The target was an mRNA interferase, or possibly one domain of it, from GvMRE, an endosymbiont of the fungus Glomus versiforme.

Target sequence: MVKMKKSNKDNVRSTVSKGEVYWFDPLKKTEENVSPLVVILSGKVHNKFSSNVIFNTASSQNVETVRKFFEVACEIANKKIKVSASVIHMLRKKTFLEKAIYLGELRPEKVKEINEKIKLILDLD

Starting nanobody: QVQLQESGGGLVQAGGSLRLSCAASGNLGGSDATGWYRQAPGKEREFVAGIIDSFTAYADSVKGRFTISRDNAKNTVYLQMNSLKPEDTAVYYCAAHRELVGESYWGQGTQVTVSS

A model of the two together, with the target as the first chain:
Amino acid sequence: MVKMKKSNKDNVRSTVSKGEVYWFDPLKKTEENVSPLVVILSGKVHNKFSSNVIFNTASSQNVETVRKFFEVACEIANKKIKVSASVIHMLRKKTFLEKAIYLGELRPEKVKEINEKIKLILDLD
Amino acid sequence: QVQLQESGGGLVQAGGSLRLSCAASGNLGGSDATGWYRQAPGKEREFVAGIIDSFTAYADSVKGRFTISRDNAKNTVYLQMNSLKPEDTAVYYCAAHRELVGESYWGQGTQVTVSS
Repeated sequence: MVKMKKSNKDNVRSTVSKGEVYWFDPLKKTEENVSPLVVILSGKVHNKFSSNVIFNTASSQNVETVRKFFEVACEIANKKIKVSASVIHMLRKKTFLEKAIYLGELRPEKVKEINEKIKLILDLD
Repeated sequence: QVQLQESGGGLVQAGGSLRLSCAASGNLGGSDATGWYRQAPGKEREFVAGIIDSFTAYADSVKGRFTISRDNAKNTVYLQMNSLKPEDTAVYYCAAHRELVGESYWGQGTQVTVSS
């Protein structure tokens, strides 16, 4: 009956990219509970070679009040969010991808702003 | 404390539609994530759809067929299910996660049965 050589469900994401925004299911049990809105912080080399991903949390609440040194006002799908650069999480990539639903990607200038906040927060040069 | 009550489940023919409701008692705001999960017999509970403020997320298996929405005035979240398939047969649970207190709440579940 079915002539297909493989499942239609083969389109599973296998990696992430810095600046991508995800719905991270807060209700599926894992080692860590995080905000349902997250932004990938880890860079290209880490995302390709590590078994882990690193990300910031974001909020859709109180987006008009941004903490100058710790938060970045962003927009995704024409909706405002603010990214908490000081809230950093790490999870195994496989676990993350099982819970995460892709929502979109931040503009490059917003990713740069987040990076500048990270440098300040971590006392980097 | 938050209590969640699902309603709207039932028996429907394939291709049909149902609308599930999840009424919350207690303080559950737009910043709290609310979602629908389902569990078919012998399977693990799986994510169906979630909402926080105006952001929505859907499992790939239901995208384009199901729509989650929220009525903050009624403290109620809805799941509109269209183009139902026998594979959608499951107990559907409403669930919420309150970030400020780190607590999760589950409803009792409502049965959805889709017949050929």

The site combined hydrophobic strand residues (Trp23, Leu37, Ile76, Ile81, Ile101) with loops bearing Asp25, Pro26, Leu27, Pro36, Ser60 and Gln61. Both chains were numbered sequentially, without an antibody scheme. All structures and binding changes came from a prediction model, and none was measured.

The first mutant combined D53N, S54Q and S104F. In the binder's CDR2, Asp53 had hydrogen-bonded to target Ser60 and Gln61, and Ser54 had rested on Lys79; Ser104 in CDR3 had grazed Pro26 and Leu27. The edits were predicted to make the nanobody bind worse. No reliable pose emerged, leaving the cause open, and the starting sequence remained the working design.

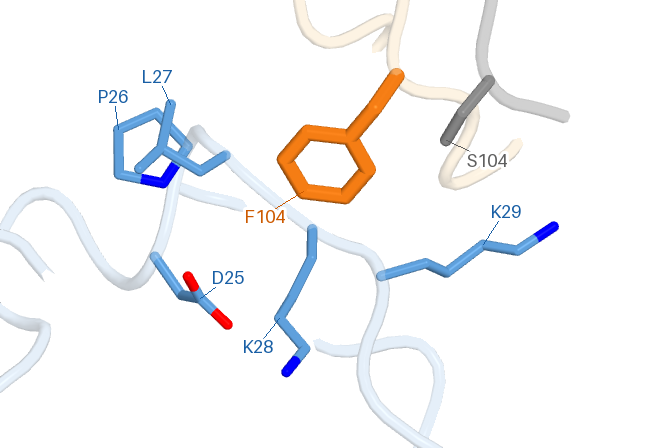
S104F near target Pro26 and Leu27, with the old side chain gray, the new one orange and target residues blue. Here and below, any dashes link polar atoms that lie close in one sampled model; some don't hold up in repeat predictions, and the text doesn't count them.

F55I and H97Y came next. Phe55 in CDR2 had lain against target Leu37, Ser60, Ile76, Lys79 and Ile81, and His97 in CDR3 against Pro26 and Leu27. This mutant was thought to leave the binder far better able to bind, and became the working design. Ile55 kept Leu37, Ile76 and Lys79, while Tyr97 kept both of histidine's partners. A compact aliphatic group may have suited the strands, and a larger ring the nonpolar loop, but neither edit was tested alone.

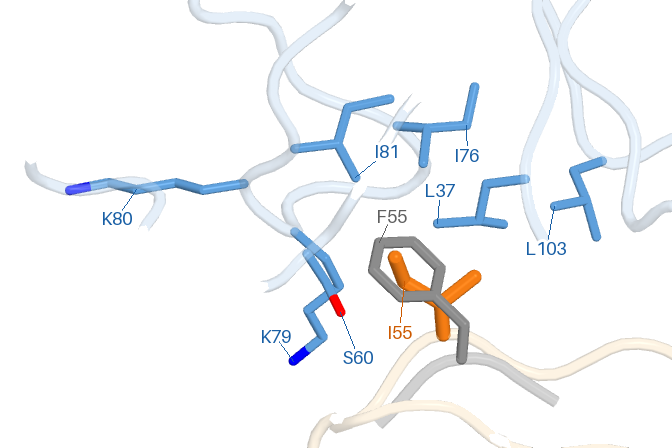
F55I among target Leu37, Ile76, Lys79 and Ile81.

A57G and Y58S changed a CDR2 alanine that had packed against target Trp23 and Ile101, and a tyrosine that had brushed Ile101. The modelled complex was likely much looser than with the working design. It had no dependable pose. Both edits removed nonpolar surface, perhaps uncovering this hydrophobic patch.

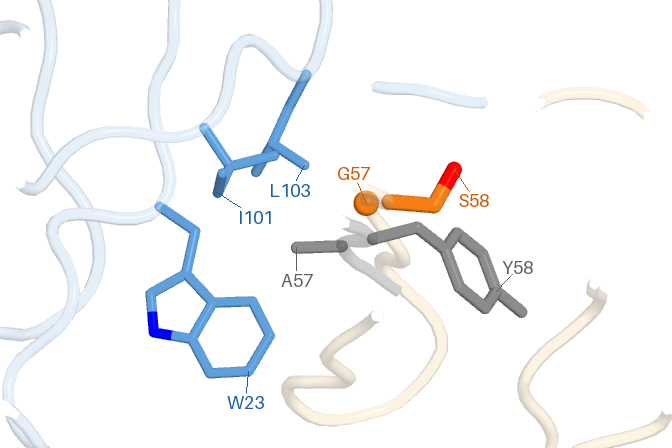
A57G and Y58S beside target Trp23 and Ile101.

Another mutant carried D53K, Y58P and L100F. Asp53 had hydrogen-bonded to target Ser60, while Tyr58 and CDR3's Leu100 had only skimmed Ile101 and Gln61, respectively. With these edits, binding was expected to be much poorer. The model could not place the binder with confidence. Reversing a charge or putting proline into a strand could each have been disruptive.

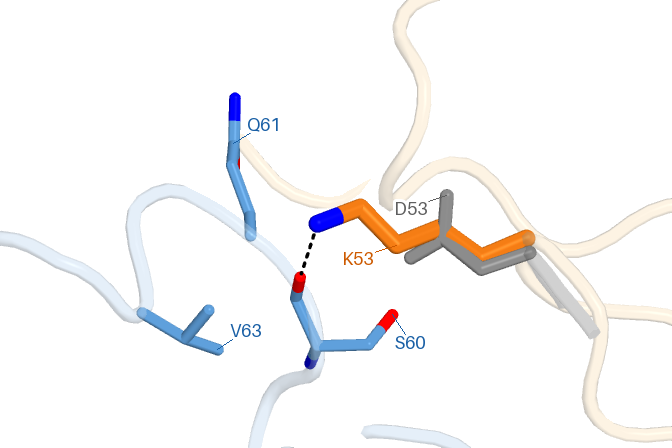
D53K near target Ser60 and Gln61.

I51K and Y97E introduced charges where CDR2's Ile51 had grazed target Trp23 and Tyr97 had covered Pro26 and Leu27. The predicted interface was plausibly far less stable, and its geometry was uncertain. Glutamate would be a poor partner for that nonpolar loop, and lysine may have disturbed the nanobody's own packing.

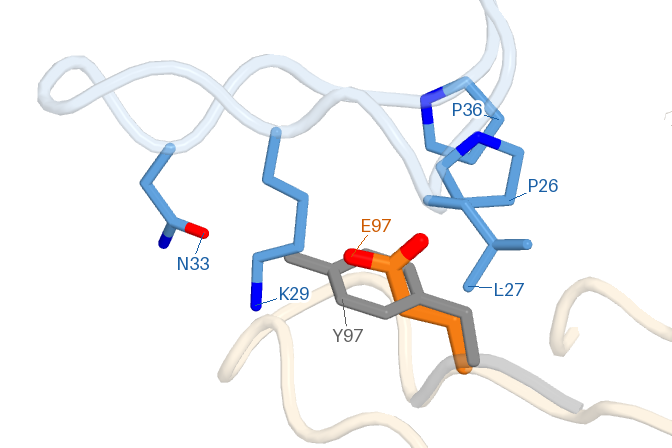
Y97E by target Pro26 and Leu27.

A33V and S104G altered CDR1's Ala33, which had sat against target Trp23 and Pro36, and Ser104, at the edge of Leu27. All told, the mutant was predicted to bind more weakly. Both new residues kept the old partners, so the contacts did not explain the decline.

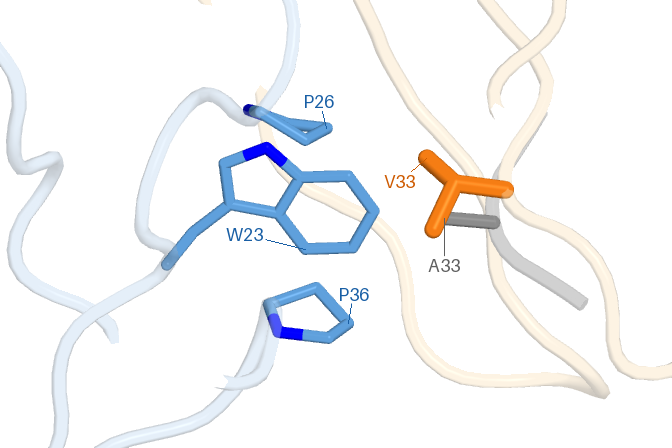
A33V facing target Trp23 and Pro36.

I55F, paired with A96L, restored the original ring where Ile55 had met target Leu37, Ile76 and Lys79. Ala96 in CDR3 had only brushed Leu27. The pair was computed to worsen binding. Phe55 reached Ser60 and Ile81 but lost Leu37, the binder's Glu99 left Pro36, and Leu96 remained peripheral. This hinted that isoleucine fitted better, although A96L could have contributed.

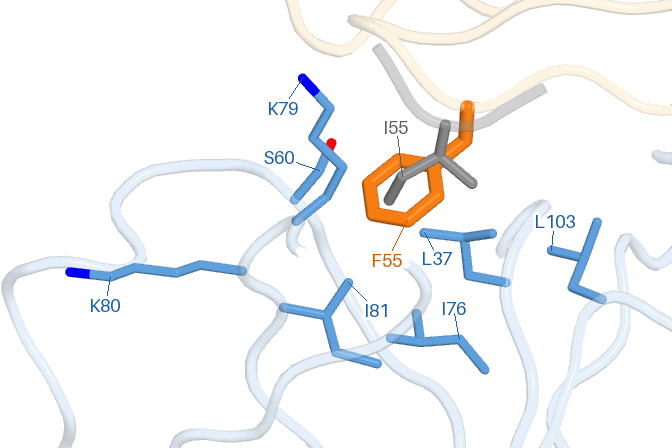
I55F between target Leu37, Ser60, Ile76 and Ile81.

S54Y and I55T were then tried together. Ser54 had hydrogen-bonded to target Lys79, and Ile55 had nestled against Leu37, Ile76 and Lys79. The model suggested a binder much less able to hold the target, and offered no trustworthy pose. Threonine may have been too small and polar for the hydrophobic patch, or tyrosine too bulky beside Lys79.

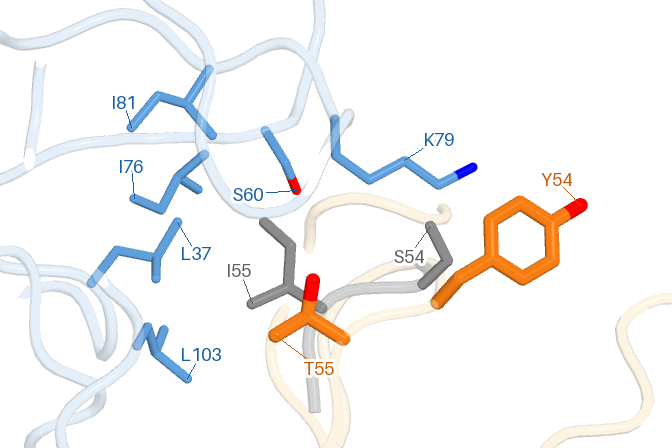
S54Y and I55T near target Leu37, Ile76 and Lys79.

The next mutant bore S31V, D32Y and T56I. In CDR1, Ser31 had packed on target Gln61 and made a backbone hydrogen bond to it, while Asp32 had grazed it; Thr56 in CDR2 had grazed Leu103. The computed complex was likely far looser than the working design's. The binder shifted: Tyr32 hydrogen-bonded to Ser35 and leaned on Pro36 and Gln61, but Val31 scarcely reached Gln61. Binder Ala33, Ile55 and Ala57 lost Pro36, Leu37 and Trp23, respectively. New hydrogen bonds apparently could not replace that hydrophobic seating.

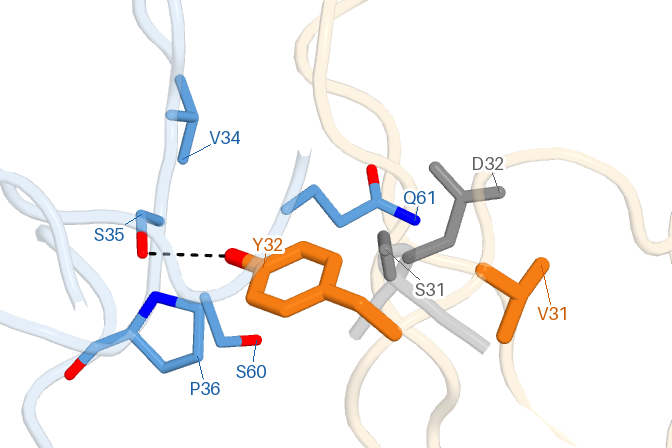
S31V and D32Y near target Ser35, Pro36 and Gln61.

A33G and Y58V trimmed the alanine against target Trp23 and Pro36 and the tyrosine bordering Ile101. Binding was predicted to be much poorer. No clear pose resulted, but losing alanine's methyl may have left a gap and made CDR1 more flexible.

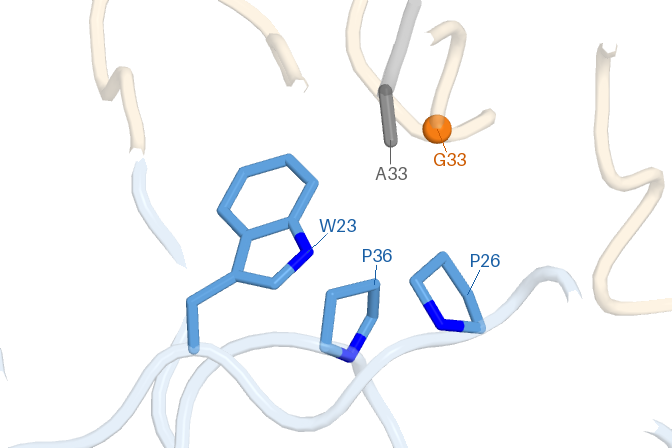
A33G opposite target Trp23 and Pro36.

A33L, I51L and I55L placed leucine at three sites. Ala33 had met target Trp23 and Pro36, Ile51 had skimmed Trp23, and Ile55 had met Leu37, Ile76 and Lys79. The modelled interface was plausibly much less stable, with no settled arrangement. All three sites stayed hydrophobic, suggesting that size or branching mattered.

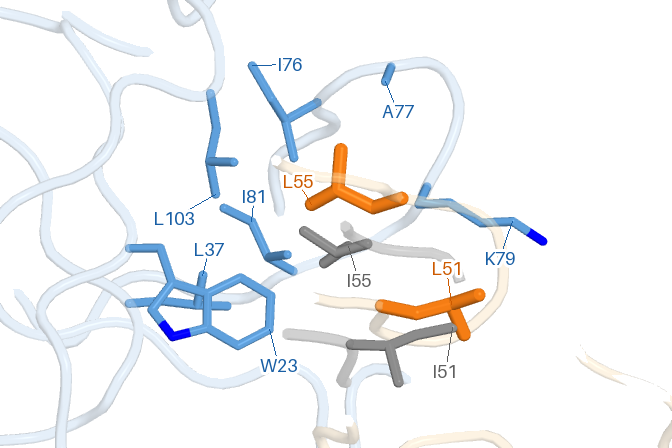
I51L and I55L near target Trp23, Leu37 and Ile76.

S31T, A33N and I55M changed the binder's contacts with target Gln61, with Trp23 and Pro36, and with Leu37, Ile76 and Lys79, respectively. Overall, the mutant was expected to bind far more weakly. Its placement was unreliable. Asparagine's polar amide between two rings was one possible cause, and methionine's flexibility another.

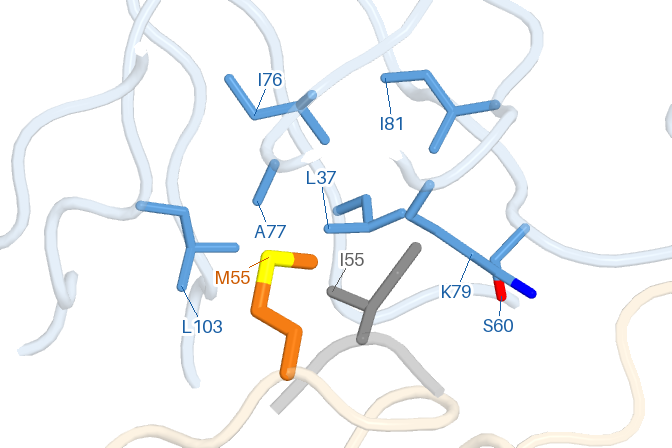
I55M among target Leu37, Ile76 and Lys79.

I52W and D53G edited neighbours in CDR2. Ile52 had packed against target Trp23, Pro36 and Leu37, and Asp53 had hydrogen-bonded to Ser60. The edits were predicted to make the nanobody bind better, and this mutant became the working design. Trp52 kept those partners, extended to Ser59 and Gln61, and formed a backbone hydrogen bond with Ser60. Gly53 hardly touched the target. Binder Ile55 gained Ile81, although Ala33 lost Trp23 and Glu99 lost Ser35. The broad indole probably filled the site more fully, perhaps with glycine making room.

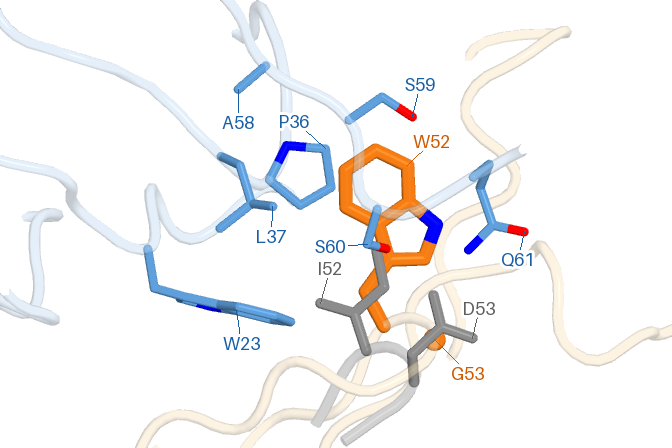
I52W and D53G by target Trp23, Pro36, Leu37 and Ser60.

I51Y and S54T involved light contacts, Ile51 with target Trp23 and Ser54 with Lys79 and Lys80. This mutant was thought to be less able to bind in the model. Both new residues stayed marginal, and binder Ala33 lost Pro36. Tyrosine's bulk may have nudged the neighbouring CDR1.

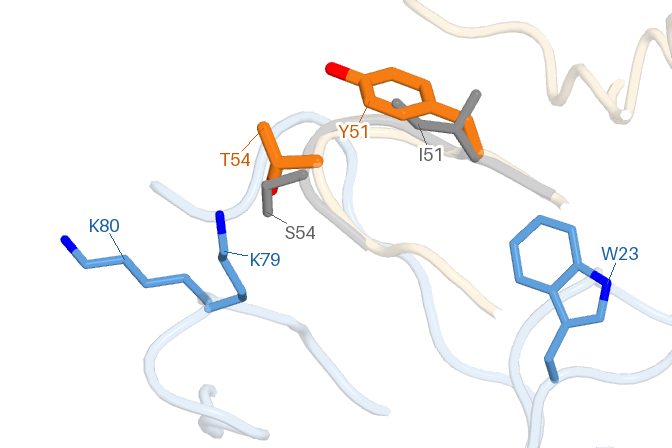
I51Y and S54T near target Trp23, Lys79 and Lys80.

S54T was also tried with L28V and V101T. Ser54 had brushed target Lys79 and Lys80, whereas Leu28 in CDR1 and Val101 in CDR3 had made no lasting contact. The predicted complex was likely tighter, and it became the working design. Thr54 made a backbone hydrogen bond with Lys79, and Trp52 now packed against Ser60. Val28 and Thr101 stayed clear of the target. Since Thr54 had lacked that bond alongside I51Y, any benefit seemed to depend on the surrounding loops.

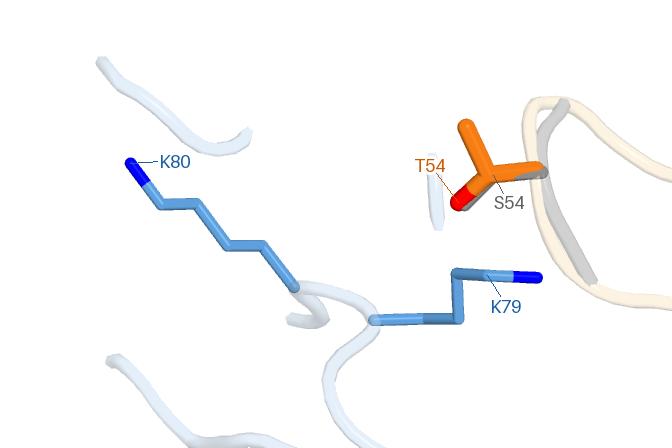
S54T beside target Lys79 and Lys80.

Y58F and Y97F each removed a hydroxyl. Tyr58 had skimmed target Ile101, and Tyr97 had covered Pro26, Leu27 and Pro36. With both edits, binding was expected to be poorer. Phe58 still skimmed Ile101, while Phe97 kept the prolines but lost Leu27; new contacts from binder Ser31 to Gln61 and Glu99 to Ser59 did not compensate. The hydroxyl at 97 may have helped position the ring.

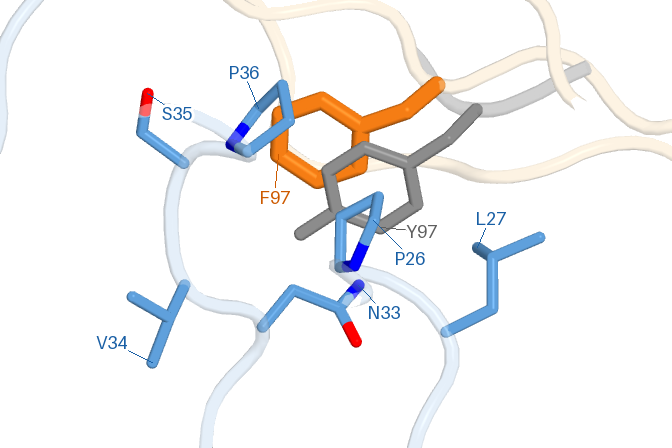
Y97F near target Pro26, Leu27 and Pro36.

G50L and I55K changed CDR2's Gly50, which had grazed target Trp23, and Ile55, by then against Trp23, Leu37, Lys79 and Ile81. The computed interface was plausibly far less stable, and no credible pose was found. Lysine would bring a positive charge into a hydrophobic patch beside Lys79, and leucine could crowd Trp23.

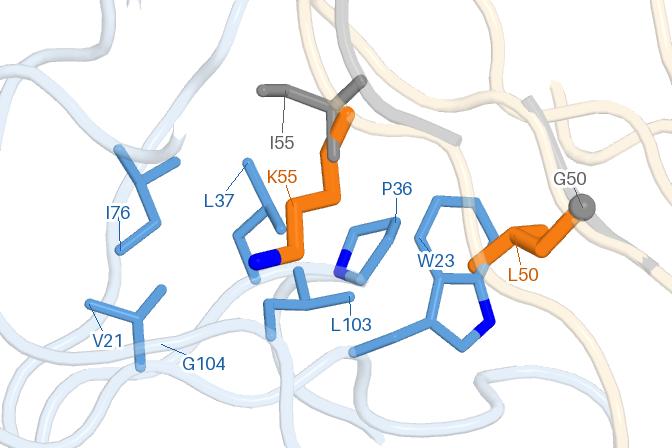
G50L and I55K, laid onto the working design's pose, near target Trp23, Leu37 and Ile76.

The best design carried L28V, I52W, D53G, S54T, F55I, H97Y and V101T. It was predicted to bind far better than the starting nanobody, with a confidently modelled interface.

Final sequence: QVQLQESGGGLVQAGGSLRLSCAASGNVGGSDATGWYRQAPGKEREFVAGIWGTITAYADSVKGRFTISRDNAKNTVYLQMNSLKPEDTAVYYCAAYRELTGESYWGQGTQVTVSS

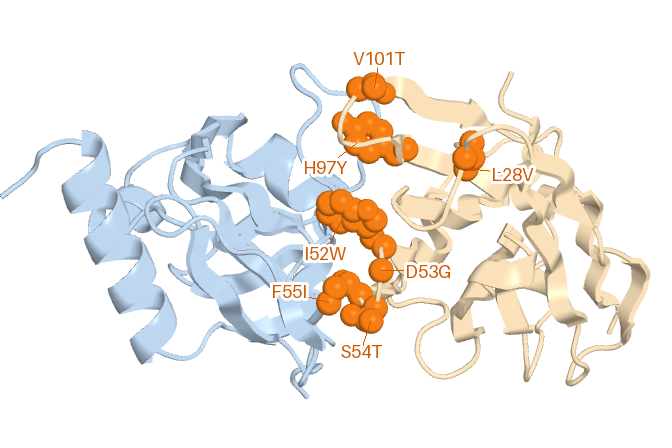
The final complex, with the target pale blue, the binder pale orange and side chains that differ from the start as orange spheres.

The predictions favored a closely fitted, largely hydrophobic binder surface, though every edit was judged in combination. CDR2 carried much of it: a large aromatic at 52 spanning target Trp23, Pro36, Leu37 and the Ser60 loop, glycine beside it, threonine at 54 by Lys79, and isoleucine at 55 against Leu37 and Ile81. In CDR3, tyrosine at 97 suited Pro26, Leu27 and Pro36, with Glu99 alongside Ser35 and Pro36. Alanine was preferred at binder positions 33 and 57, facing Pro36 and Trp23. The unedited framework supplied aromatics: Tyr37 hydrogen-bonded to target Asp25, Phe47 lay on Trp23 and Ile101, and Trp106 on Leu27. The predictions disfavored mutants with polar or charged residues at binder position 55, glutamate at 97, added bulk at 33 or 50, or replacements of Ile51 or Tyr58.